# Fitting a helical minibinder to UPF0122 protein GX760_00130

The site on UPF0122 protein GX760_00130, from Erysipelothrix sp., mixes leucine, methionine and aromatic side chains with polar groups and exposed backbone. A binder has to cover the greasy surface without stranding the polar atoms that lose their water along with it. All structures and changes in binding described here are computed predictions, not laboratory measurements.

Target sequence: MLQNNTYFNNLLAWYGTLLTDKQAEIMQSYYEDDLSISEIADNNGVSRAAVHDTLKRAQDILEHYENTLKMVSKFEQRQKYYSKLMDLDIIEVSDIVKRLEEIE

Starting binder: SPIAEVIDALRERVKEAKAKGDKKGMKKLYKVSSRIFSALIFEEGSVSEDDLSRLLSLRQEIIDYLEKESQ

A model of the two together, with the target as the first chain:
Amino acid sequence: MLQNNTYFNNLLAWYGTLLTDKQAEIMQSYYEDDLSISEIADNNGVSRAAVHDTLKRAQDILEHYENTLKMVSKFEQRQKYYSKLMDLDIIEVSDIVKRLEEIE
Amino acid sequence: SPIAEVIDALRERVKEAKAKGDKKGMKKLYKVSSRIFSALIFEEGSVSEDDLSRLLSLRQEIIDYLEKESQ
């Protein structure tokens, strides 16, 4: 339940700014820095249960935002279309895709 | 509503960033608010006028803050 790093790293990239400082710090420690729950608890001076509860609540909040806004899902869908355009192997098309990705 | 909850969270983060003078945080909040606006506008029929008005007012707050700090 706390092990889907790719999924939650994407949620953090798109919604992490909406989390409280405490939630964002603990989520980043776990998903970006690969710290164990025990290491995070030690670093923050709290119990392992408190870290686990914070991670679970932050995960639920991020999933709620994605269910509401679907920004990650839409980003992934755009990437599929960009891949199809890149596969045309037309320089002008590939340059336009790169420009679109830069402004996103 | 779920959309109102997103806007409430954004408002709290803006209030905190203003209180701290966190200009970098406010620039990040501007970016995420723009992404939220885009997500809501292109999903027609799911956004109340009240929620959209609240989001636009909050975005103007962010813009005003960033413009004053650049002077």

The 71-residue binder faces the target with its first two helices. Each variant is compared with the template, the best design up to that point.

## Pro2→Ser/Glu5→Ile/Arg35→Gly

With Pro2→Ser/Glu5→Ile/Arg35→Gly, the modelled interface deteriorates sharply, and the binder can no longer be placed reliably. In the template, Pro2 rests on target Thr68, Glu5 hydrogen-bonds to target His64, and Arg35 lies against target Trp14 and Met71. Isoleucine cannot make that hydrogen bond and glycine has no side chain, but the effects cannot be separated here.

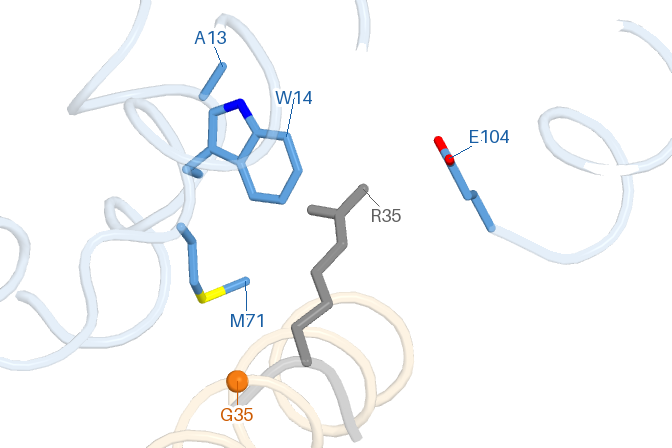
Arg35→Gly near target Trp14, Met71 and Glu104, with the old side chain gray, the new residue orange and target residues blue. Throughout, dashed lines are the polar contacts of just the one model drawn; the description keeps to bonds found in a majority of the models.

## Ile3→Pro/Arg13→Lys/Val32→Ala

Ile3→Pro/Arg13→Lys/Val32→Ala is computed to be unfavorable. Lys13 trades arginine's hydrogen bond to the target's Leu18 backbone for one to Leu19, and pairs with target Asp21. Ala32 only grazes target Thr17, where valine covered both Thr17 and Leu18, and binder Leu29 loses Thr17 too. Thinner packing is a plausible cause, though proline may also strain the first helix.

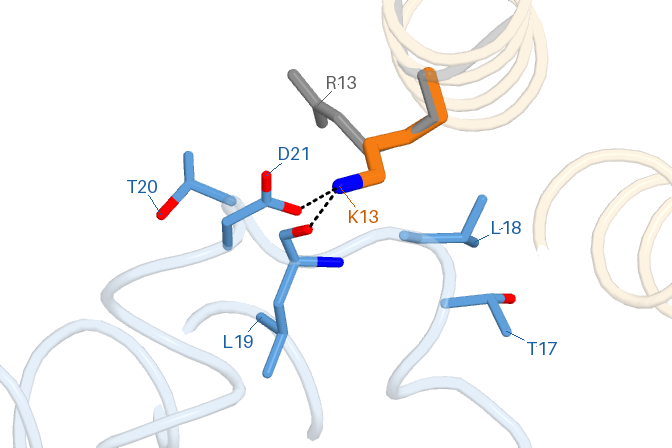
Arg13→Lys beside target Thr17, Leu18, Leu19, Thr20 and Asp21.

## Glu43→Ala

The modelled interface improves with Glu43→Ala, which becomes the template. The glutamate, in a binder loop, formed a salt bridge with target Lys74, whereas alanine makes no lasting contact. The contacts do not explain the gain, although exposed salt bridges often repay little of the cost of ordering and desolvating their partners.

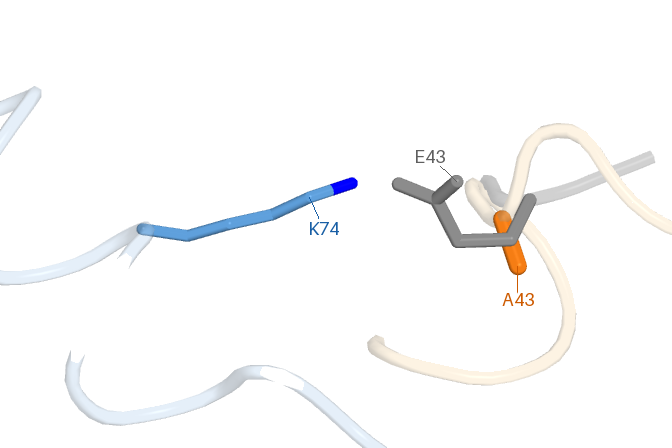
Glu43→Ala and target Lys74.

## Val6→Gln/Lys20→Arg

Val6→Gln/Lys20→Arg is computed to be strongly unfavorable, leaving no dependable binding mode. Val6, on the first helix, sits against target Tyr65 and Leu69, a hydrophobic setting ill suited to an amide. Arginine keeps the charge with which Lys20 paired with target Asp21, so Gln6 is the likelier culprit.

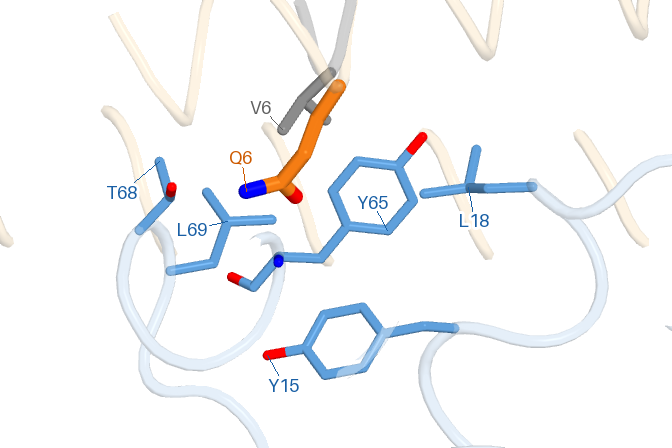
Val6→Gln laid onto the template's pose, among target Tyr15, Leu18, Tyr65, Thr68 and Leu69.

## Lys20→Ile/Phe42→Thr/Ala43→Ser

Lys20→Ile/Phe42→Thr/Ala43→Ser improves the modelled interface, and all three mutations are carried forward. Ile20 gives up the salt bridge to target Asp21, and Ser43 stays clear of the target. Thr42, late in the second helix, brushes target Lys74, which phenylalanine did not engage. A small hydroxyl group may suit that lysine, but no single mutation can take the credit.

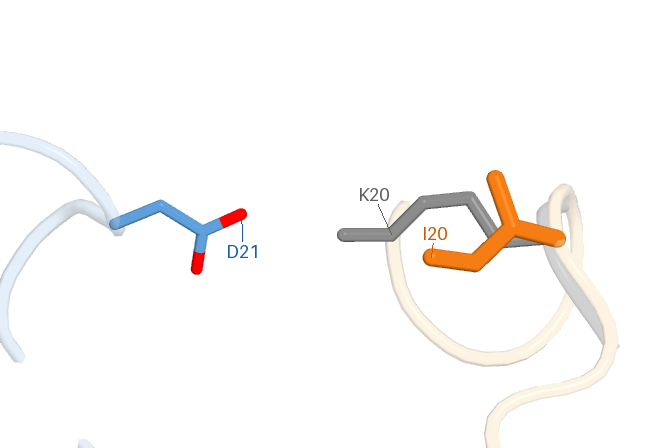
Lys20→Ile and target Asp21.

## Ile7→Leu/Arg35→Gly/Glu69→Ala

A large deterioration of the modelled interface follows Ile7→Leu/Arg35→Gly/Glu69→Ala. Binder positions 7 and 69 engage the target neither before nor after. In this template, Arg35 covers target Trp14 and Met71 and also hydrogen-bonds to the backbone of target Glu104, while glycine keeps only a faint touch on Met71. Binder Ile36 also loses target Leu18, suggesting that the damage spreads along the second helix.

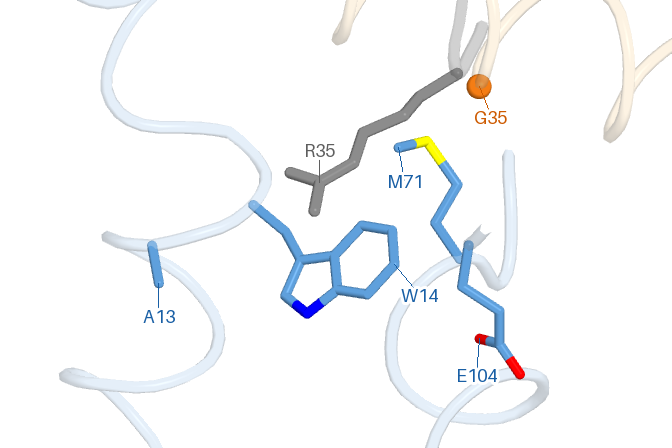
Arg35→Gly with target Ala13, Trp14, Met71 and Glu104.

## Gly25→Lys/Lys28→Glu/Arg35→Gly

The combination Gly25→Lys/Lys28→Glu/Arg35→Gly is computed to be unfavorable. Lys25 reaches from the second helix to target Thr17 and forms a salt bridge with target Asp21, neither of which glycine engaged. Binder residue 28 skims Thr17 with either charge. The new contacts apparently fall short of replacing Arg35's hold on target Trp14, Met71 and Glu104.

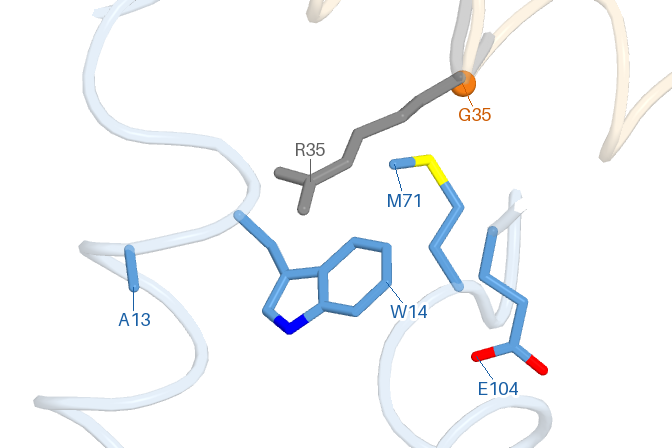
Target Ala13, Trp14, Met71 and Glu104 around Arg35→Gly.

## Val6→Ala/Arg13→Val

Under Val6→Ala/Arg13→Val, the modelled interface deteriorates severely and the binder's position becomes uncertain. Alanine offers target Tyr65 and Leu69 less surface than Val6 did. Arg13 ran along target Leu18, Leu19 and Thr20 and hydrogen-bonded to the Leu18 backbone, a job for which valine lacks both reach and a side-chain donor. Either loss could loosen the first helix.

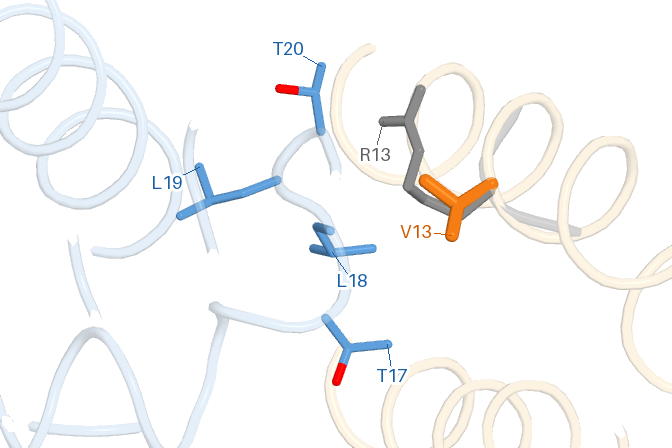
Arg13→Val laid onto the template's pose, beside target Thr17, Leu18, Leu19 and Thr20.

## Glu5→Gln/Lys28→Arg/Arg35→Lys

Conservative as it looks, Glu5→Gln/Lys28→Arg/Arg35→Lys is computed to be highly unfavorable. Gln5 preserves the hydrogen bond to target His64, and Arg28 remains marginal at target Thr17. Lys35 still meets target Trp14 but loses Met71 and the Glu104 backbone. Positive charge alone therefore seems insufficient at binder position 35, where arginine's broad, flat guanidinium group may be what fits.

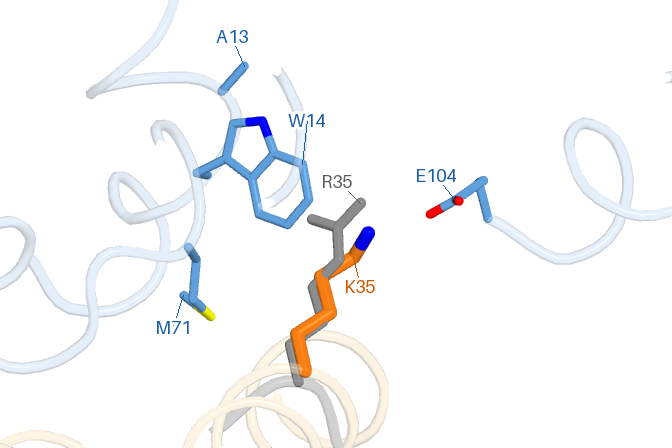
Arg35→Lys with target Ala13, Trp14, Met71 and Glu104.

## Ile3→Val/Glu5→Asp

Ile3→Val/Glu5→Asp is computed to be favorable and gives the new template. Binder residue 3 stays at the fringe of target Thr68. Asp5, one methylene shorter than glutamate, keeps the hydrogen bond to target His64 and now also nestles against that residue. This snugger fit may account for the gain, although the two mutations are not tested apart.

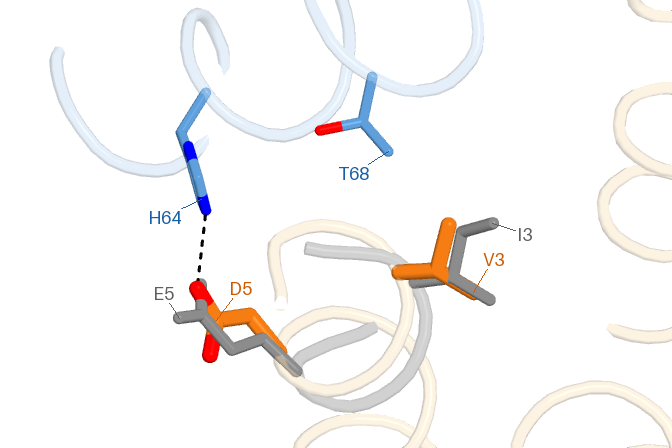
Glu5→Asp and Ile3→Val beside target His64 and Thr68.

## Ile36→Lys

Ile36→Lys alone makes the modelled interface deteriorate drastically, with no trustworthy placement of the binder. Ile36 projects from the second helix onto target Leu18 and Leu69. Lysine would put a charge among those leucines, and the cost of stripping away its water probably explains the result.

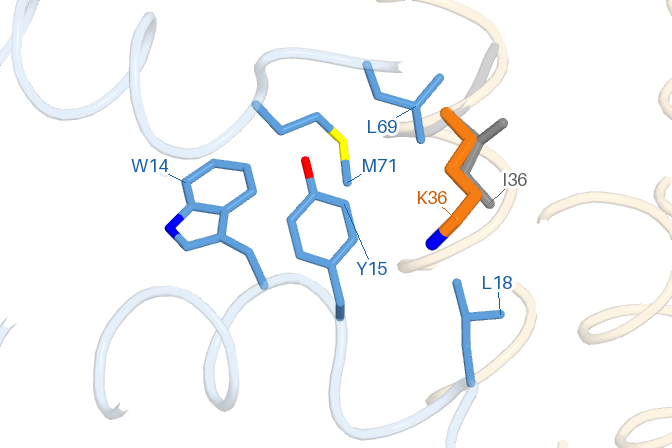
Ile36→Lys laid onto the template's pose, among target Trp14, Tyr15, Leu18, Leu69 and Met71.

## Gly25→Lys/Arg35→Gly

The modelled interface deteriorates with Gly25→Lys/Arg35→Gly. Lys25 again finds target Thr17 and Asp21, while Gly35 abandons target Trp14 and Glu104 and scarcely reaches Met71. The outcome resembles that of the earlier variant that included Lys28→Glu, so that charge reversal was probably not the main problem.

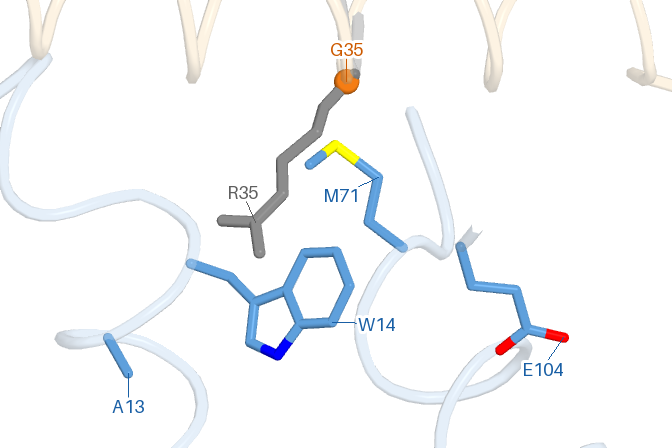
Arg35→Gly beside target Ala13, Trp14, Met71 and Glu104.

## Val32→Trp

Val32→Trp is computed to be very unfavorable, and no convincing complex emerges. Valine fits against target Thr17 and Leu18, where an indole ring is presumably too bulky. Alanine at this binder position lost contact in an earlier variant, so the space appears to call for an intermediate size.

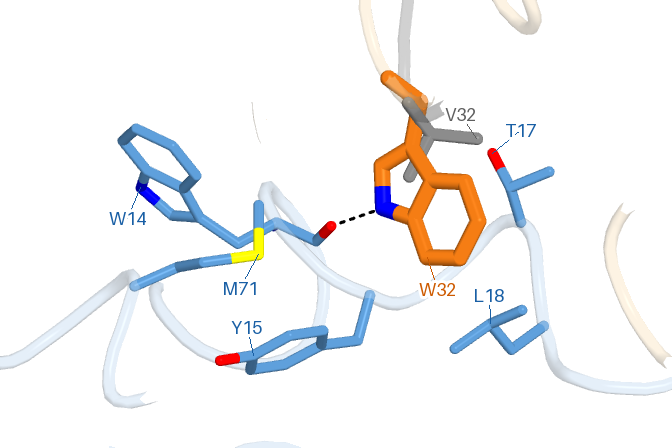
Val32→Trp near target Trp14, Tyr15, Thr17, Leu18 and Met71.

## Asp8→Asn/Arg35→Gly

For Asp8→Asn/Arg35→Gly, the modelled interface deteriorates markedly. Binder residue 8 has no persistent target partner as either acid or amide. Binder Pro2 picks up target His64, but the conspicuous change is again the loss of Arg35's contacts with target Trp14 and Glu104, and most of its contact with Met71.

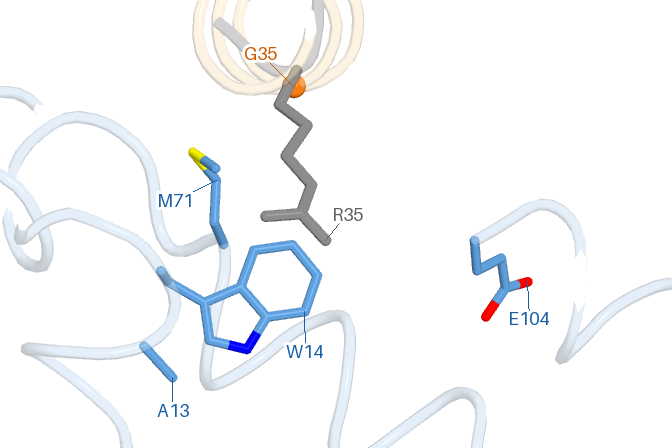
Arg35→Gly among target Ala13, Trp14, Met71 and Glu104.

## Arg35→Gly

By itself, Arg35→Gly is computed to be strongly unfavorable. The contact changes match those of the preceding variant, so Asp8→Asn is not needed to explain that result. Beyond removing the side chain that spans target Trp14, Met71 and Glu104, glycine may weaken the second helix. The penalty on this same template is milder when Gly25→Lys is present, suggesting partial compensation through target Thr17 and Asp21.

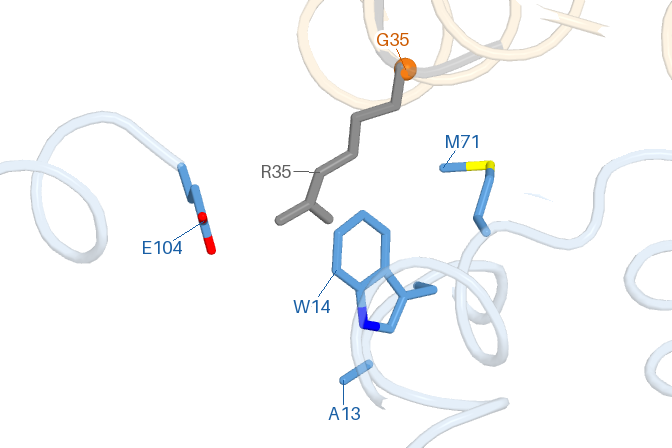
The Arg35→Gly site, with target Ala13, Trp14, Met71 and Glu104.

## Val3→Thr/Leu29→Glu/Thr42→Ala

Val3→Thr/Leu29→Glu/Thr42→Ala causes a steep deterioration of the modelled interface and leaves the binding mode unresolved. Val3 was only loosely associated with target Thr68. Glu29 puts a charge where leucine leaned on target Thr17, and Ala42 cannot make the hydrogen bond that Thr42 donates or accepts at target Lys74 in this template. Either of the latter two changes could be responsible.

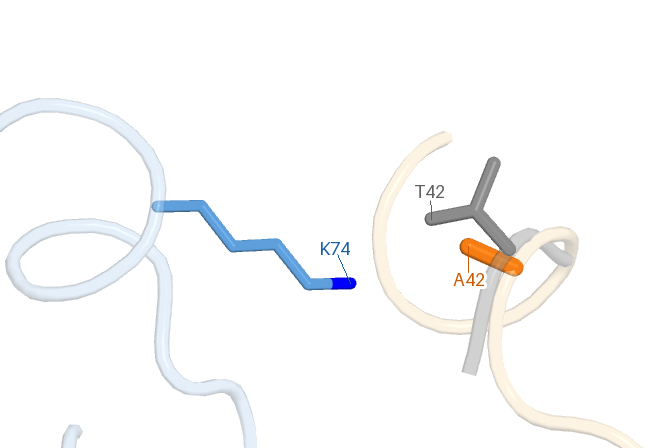
Thr42→Ala laid onto the template's pose, beside target Lys74.

## What the target asks of a binder

The best design is the template established by Ile3→Val/Glu5→Asp. It differs from the start by Ile3→Val/Glu5→Asp/Lys20→Ile/Phe42→Thr/Glu43→Ser, and its modelled interface is confidently predicted and greatly improved.

Final binder: SPVADVIDALRERVKEAKAIGDKKGMKKLYKVSSRIFSALITSEGSVSEDDLSRLLSLRQEIIDYLEKESQ

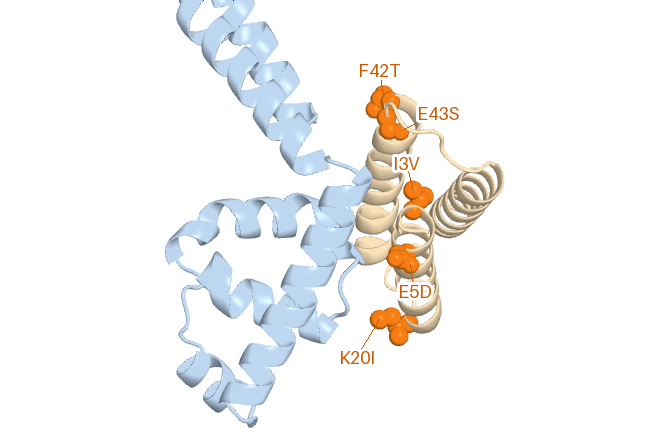
The whole final complex, with the target pale blue, the binder pale orange and side chains that differ from the start as orange spheres.

The predictions favor a closely fitted aliphatic center. Binder Val6, Val32 and Ile36 cover target Tyr65, Leu69, Thr17 and Leu18, supported by Leu29 and the unvaried Leu10, Ala39 and Leu40. Charge at binder position 36 and bulk at 32 are each strongly disfavored, while polar or smaller residues at 6 fare badly in combination with other mutations.

Around that center, the predictions favor long side chains that both cover surface and bond to the target's backbone. Binder Arg35, spanning target Trp14, Met71 and Glu104, is the clearest case, and Arg13 appears to do similar work along target Leu18 to Thr20. No variant with lysine at either position matches its template.

At the rim, they lean toward short polar residues, with binder Asp5 at target His64 and Thr42 at target Lys74, though neither is tested alone. The starting salt bridges to target Asp21 and Lys74 appear dispensable. Above all, the predictions favor keeping the hydrophobic fit and both arginines intact, and not trading them for charge pairs at the edge.